The target is an mRNA interferase from Moorena.

Target sequence: MVAIPKQFEVYLVCLDPTIGFEIKKTRPCVIISPNEMNKYIKTVIIAPMTTAKRNYPTRVNLTFKGKEAQVVLDQIRTIDKSRLINKLGKLPEEIGNQVVDTLVEMFSRD

Starting binder: MSKEELVEKYFEEYLRRNPKIRGKLSKKLIEIIKNALINLAEDDDDYDEKKLKGDINFLMAGFREEVEEEEKEKKKQ

All structures and binding outcomes described here are computer predictions, not measurements.

## Round 1: N39→H, L40→P, D45→N, L59→T

With N39→H, L40→P, D45→N and L59→T together in the starting binder, predicted affinity fell sharply. The variant could not be placed reliably on the target. In the starting design, N39 had hydrogen-bonded to the backbone of target T26 and L40 had rested against target P28 and T50, while D45 and L59 only grazed the target. A proline in the middle of helix 3 is a plausible culprit, but the mutations were not tested separately. None was kept.

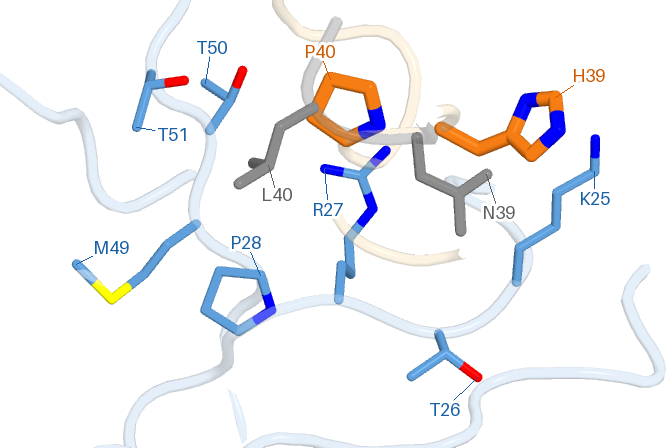
N39→H and L40→P overlaid on the earlier pose near target T26, R27, P28 and T50, with old side chains in gray, new ones in orange and target residues in blue. In every panel, a dashed line is a polar contact in that particular model; the description keeps to bonds found in a majority of the models.

## Round 2: F58→M

F58→M, in helix 4, increased predicted affinity. The phenylalanine had lain against target P28, T51, F64 and K67; methionine kept F64 and K67 and reached K65. Elsewhere, binder A36 met target L12, and binder L59 engaged target N86 and L88. Binder L40 drew back from target P28, and binder D43 and D55 lost their hydrogen bonds to target T50 and T51. A flexible hydrophobic chain may fit among the target's aromatic ring and lysine stems more easily than a rigid ring does. This variant became the working design.

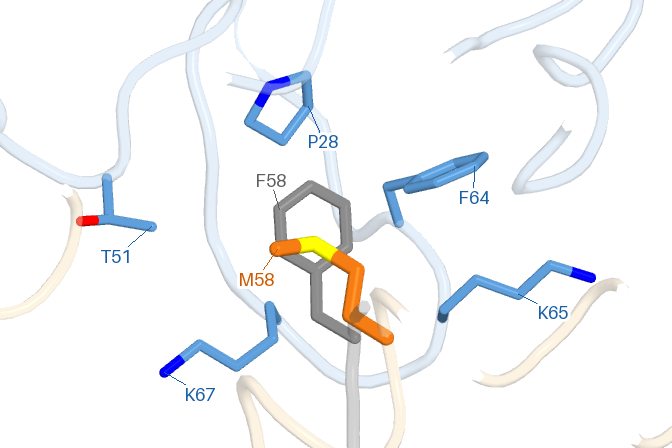
F58→M with target P28, T51, F64, K65 and K67.

## Round 3: E8→D

Predicted affinity held steady with E8→D. Neither residue made a lasting contact with the target from this helix 1 position, so shortening the side chain while keeping its charge had little to disturb. The working design retained E8.

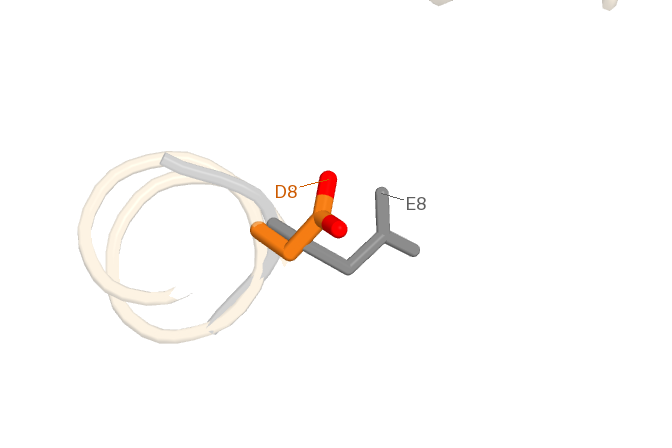
E8→D, with no target residue near enough to be drawn.

## Round 4: L40→M

L40→M lowered predicted affinity. In the working design, the leucine only brushed target P28, and methionine had no persistent target contact at all. So small a contact change hardly explains the result, though leucine's compact, branched shape may have helped seat helix 3. The mutation was dropped.

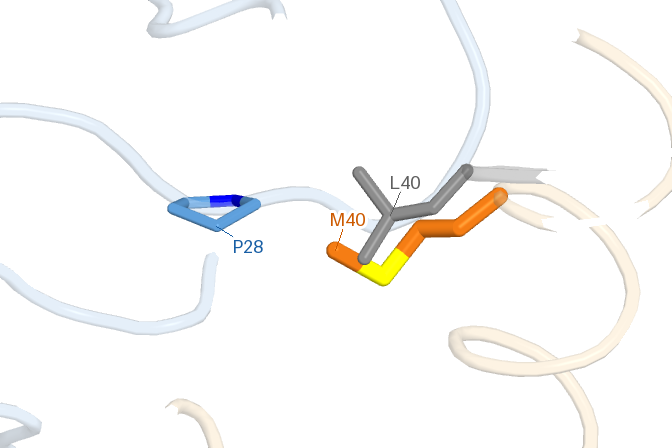
L40→M beside target P28.

## Round 5: A61→I

After A61→I, predicted affinity fell steeply. The alanine in helix 4 had sat against target K65, whereas isoleucine leaned on target L88. Binder D55 gained packing against target K67, but binder M58 lost it, and the salt bridge from binder E65 to target K65 disappeared. The bulkier side chain probably shifted the helix against the target's K65–K67 stretch. A61 stayed.

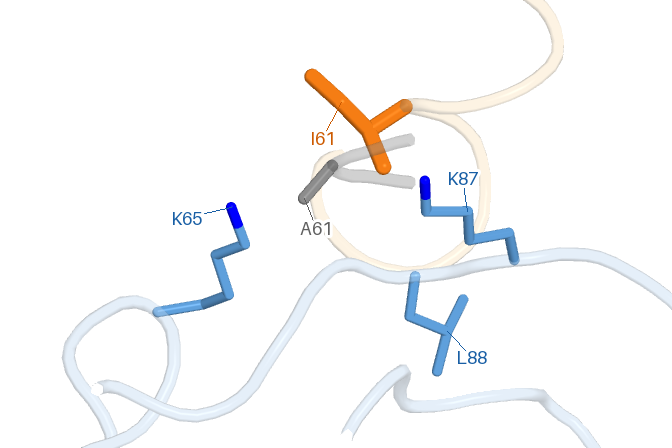
A61→I among target K65, K87 and L88.

## Round 6: L40→K

L40→K brought a large decrease in predicted affinity. The model no longer settled on a binding position for the variant. Lysine put a positive charge where leucine had faced nonpolar target P28, which may be costly in a region that also holds target R27 and K67. Since uncharged methionine had also done worse than leucine, shape probably mattered as well as charge. L40 was retained.

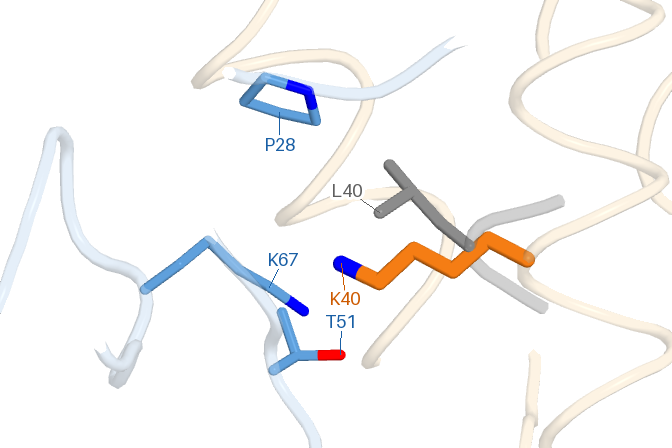
L40→K superimposed on the earlier pose, with target P28, T51 and K67.

## Round 7: D43→H

Predicted affinity dropped heavily with D43→H. The aspartate in helix 3 had formed a salt bridge with target R27, and histidine found no stable partner on the target. Histidine cannot offer the arginine a negative charge, which likely accounts for the loss. The working design was unchanged.

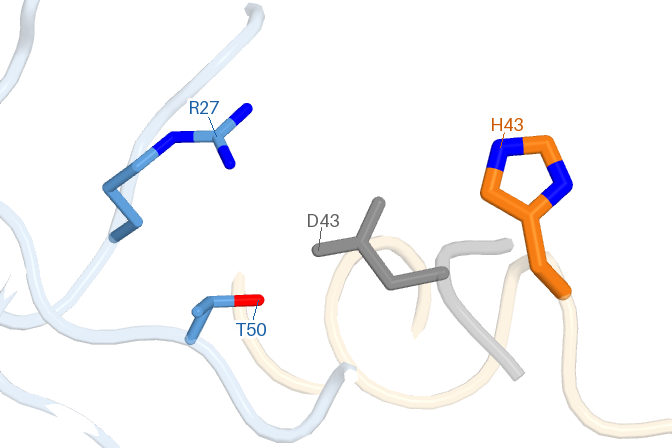
D43→H near target R27 and T50.

## Round 8: L59→I

L59→I left predicted affinity about the same. The backbone at this helix 4 position still hydrogen-bonded to target N86, while the side chain exchanged its contact with target L88 for one with target L12. One hydrophobic contact seems to have stood in for the other. The mutation was not adopted.

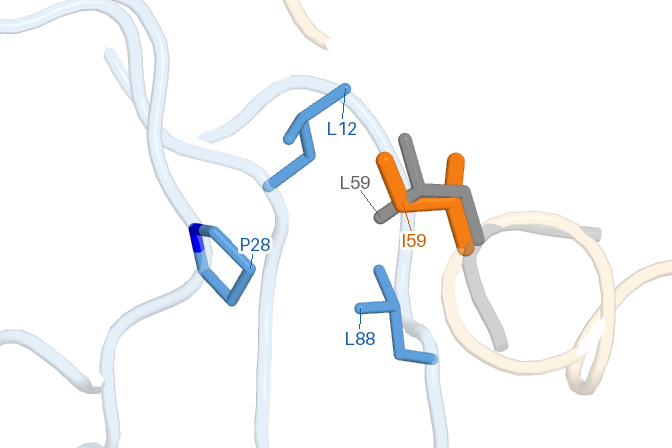
L59→I with target L12, P28 and L88.

## Round 9: G62→P

With G62→P, predicted affinity rose. Glycine had only skimmed target K87 and L88, but the proline ring packed against L88. Further away, binder L40 returned to target P28, binder D43 regained its hydrogen bond to target T50, and binder D44 met target A52. Binder A36 lost target L12, and binder L59 lost its hold on target N86 and L88.

Proline often disrupts helices, but here it may have given the target's leucine a nonpolar partner and stiffened the backbone in a useful shape. The working design now carried M58 and P62.

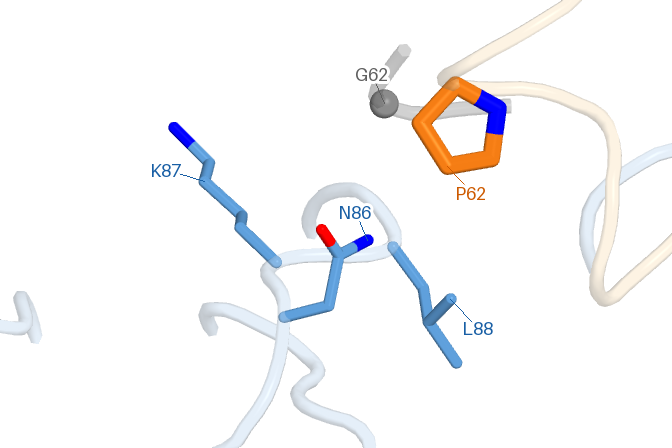
G62→P beside target N86, K87 and L88.

## Round 10: K20→H, I32→K, G54→S, M58→F

The combination of K20→H, I32→K, G54→S and M58→F caused a large fall in predicted affinity. No dependable binding arrangement emerged. Binder I32 had packed against target I85, a hydrophobic partner poorly matched to lysine, and M58→F undid the gain of round 2 at a residue that now touched target T51, F64, K65 and K67. Binder G54 had been at the fringe of target K67, and K20 was off the interface. The blame could not be divided, and the whole set was discarded.

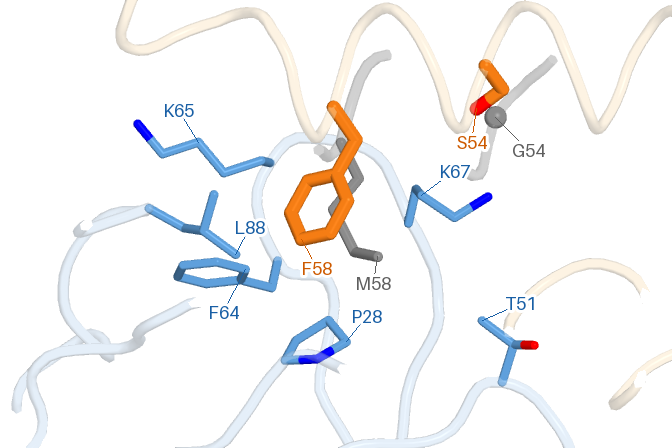
M58→F and G54→S with target P28, T51, F64, K65, K67 and L88.

## Round 11: D43→Y

D43→Y sharply decreased predicted affinity. The aspartate had made a salt bridge to target R27, a hydrogen bond to T50 and a backbone hydrogen bond to R54; tyrosine only grazed target R27, A52 and R54. Binder D55 also lost its hydrogen bond to target T51, and new contacts from binder N35 and N39 to target K24 did not compensate. Together with round 7, this suggested that the site favors a small acidic group over a ring. D43 stayed.

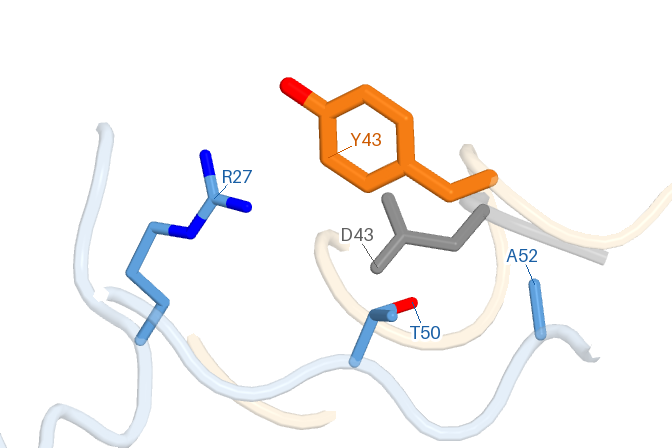
D43→Y near target R27, T50 and A52.

## Round 12: M58→D

Predicted affinity fell a long way with M58→D. Methionine had spanned target T51, F64, K65 and K67, while the aspartate variant had no well-defined position on the target. The nearby lysines might seem to invite an acid, but this site probably depends on nonpolar packing, which both methionine and phenylalanine can supply and a short, charged side chain cannot. M58 was retained.

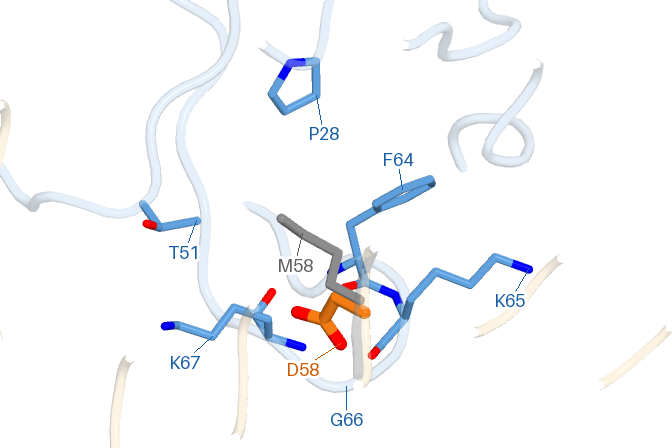
M58→D overlaid on the earlier pose, with target P28, T51, F64 and K65–K67.

## Round 13: L40→I, D44→L, G54→A, D55→N

When L40→I, D44→L, G54→A and D55→N were made together, predicted affinity decreased greatly. The binder's placement became uncertain. Before, its L40 had packed against target P28 and T50, D44 had touched target A52, and G54 had lain just beside target K67. Binder D55 had hydrogen-bonded to target T51 and formed a salt bridge with K67, a charge pairing that asparagine cannot reproduce. That loss or the altered shape at position 40 could have contributed, but no mutation was isolated and none was carried forward.

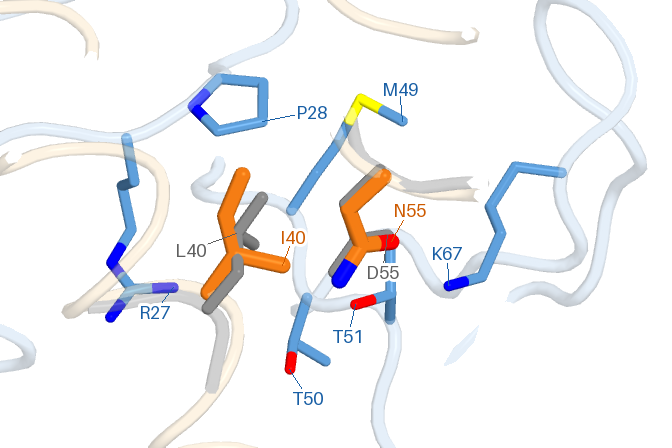
L40→I and D55→N superimposed on the earlier pose, with target R27, P28, T50, T51 and K67.

## Round 14: E8→D, G23→K, L29→M, L52→V

E8→D, G23→K, L29→M and L52→V together raised predicted affinity. Binder positions 8, 23 and 52 had no lasting target contact before or after. In helix 3, L29 had brushed target I85, and methionine brushed both I85 and N86. Binder N35 also gained a hydrogen bond to target T26. These small changes do not clearly explain the gain, which may reflect adjustments within the binder's fold. E8→D alone had been neutral in an earlier background, and no single mutation could be credited. All four entered the working design.

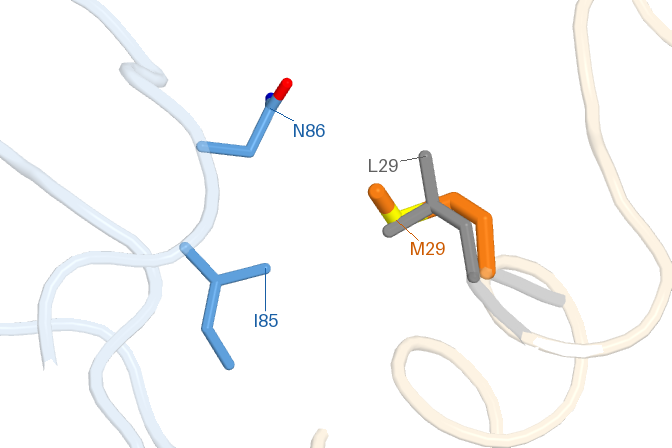
L29→M next to target I85 and N86.

## Round 15: N35→D

N35→D made no appreciable difference to predicted affinity. The asparagine in helix 3 had hydrogen-bonded to the backbone of target K24 and T26 and to the T26 side chain. Aspartate kept the bonds to T26 but lost the one to K24, which was apparently dispensable. The working design kept N35.

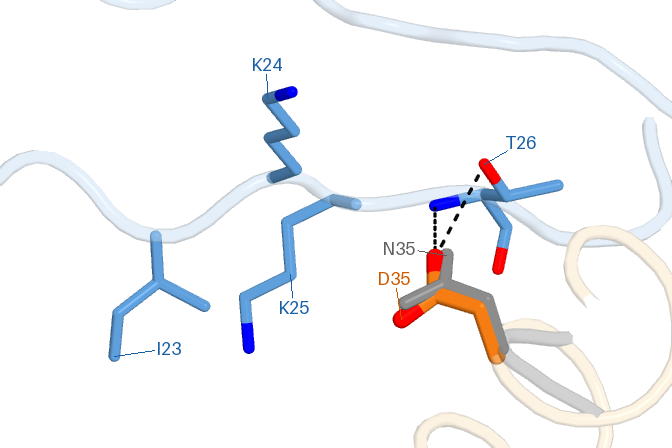
N35→D alongside target I23, K24, K25 and T26.

## Round 16: N39→D

Predicted affinity was essentially unchanged by N39→D. Aspartate preserved the hydrogen bond to the backbone of target T26 and packed against target K25, while the binder's backbone bond to target R27 was lost. Binder N35 also lost its bond to the target T26 side chain, and binder L40 its contact with target T50. A negative charge near this basic stretch of the target may have offset those losses. N39 stayed.

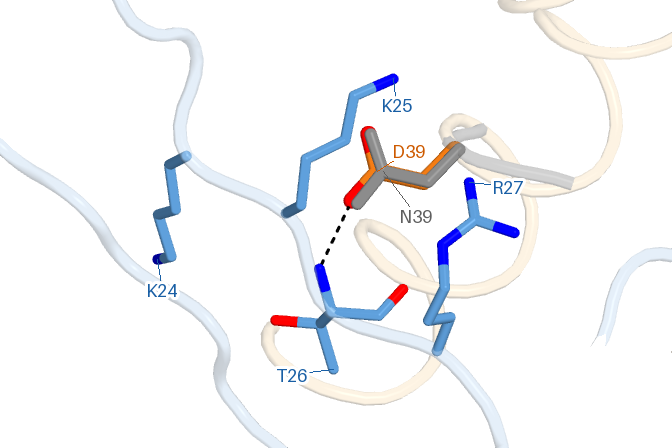
N39→D alongside target K24, K25, T26 and R27.

## Round 17: N35→Q

With N35→Q, predicted affinity stayed level. The longer glutamine gave up the hydrogen bonds to target K24 and T26 and made only glancing contact with T26. As with aspartate, losing bonds here cost little, which suggested that position 35 contributed less than its contacts implied. The mutation was not kept.

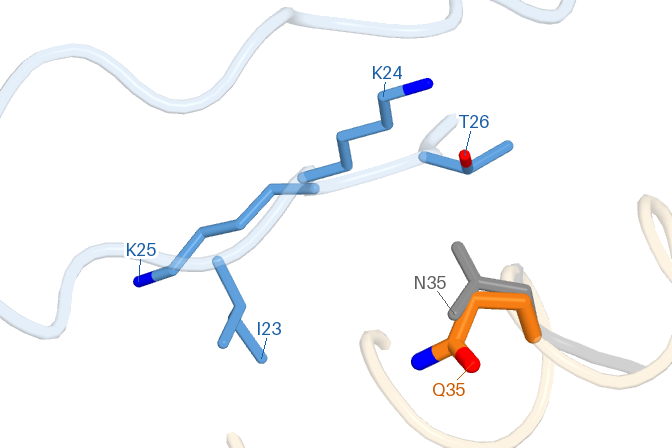
N35→Q alongside target I23, K24, K25 and T26.

## The final design

The best design overall was the working design from round 14, carrying E8→D, G23→K, L29→M, L52→V, F58→M and G62→P. Its predicted affinity was far higher than that of the starting binder, and its interface was modelled with confidence.

Final binder: MSKEELVDKYFEEYLRRNPKIRKKLSKKMIEIIKNALINLAEDDDDYDEKKVKGDINMLMAPFREEVEEEEKEKKKQ

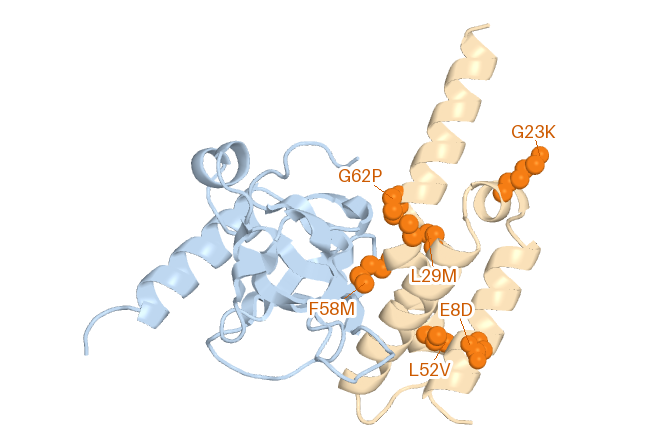
The whole final complex, with the target in pale blue, the binder in pale orange and side chains that differ from the start as orange spheres.

## What the predictions favor

Binder helices 3 and 4 carried the modelled interface. On helix 3, the predictions favor aspartate at 43, paired with target R27 and T50, and leucine at 40, against target P28 and T50. Position 39 accepted asparagine or aspartate, each bonding to the backbone of target T26, and position 35 tolerated asparagine, aspartate or glutamine.

On helix 4, they favor a flexible hydrophobic methionine at 58 against target T51, F64, K65 and K67, a small alanine at 61 beside target K65, and proline at 62 against target L88. Binder I32 on target I85, and the salt bridges from binder D55 and E65 to target K67 and K65, were also part of the interface, though none of these positions was mutated alone.

The predictions argue against histidine or tyrosine at 43, methionine or lysine at 40, aspartate at 58 and the bulk of isoleucine at 61. Overall, they favor acidic side chains at the target's basic groups and closely fitted nonpolar ones in the packing sites between them.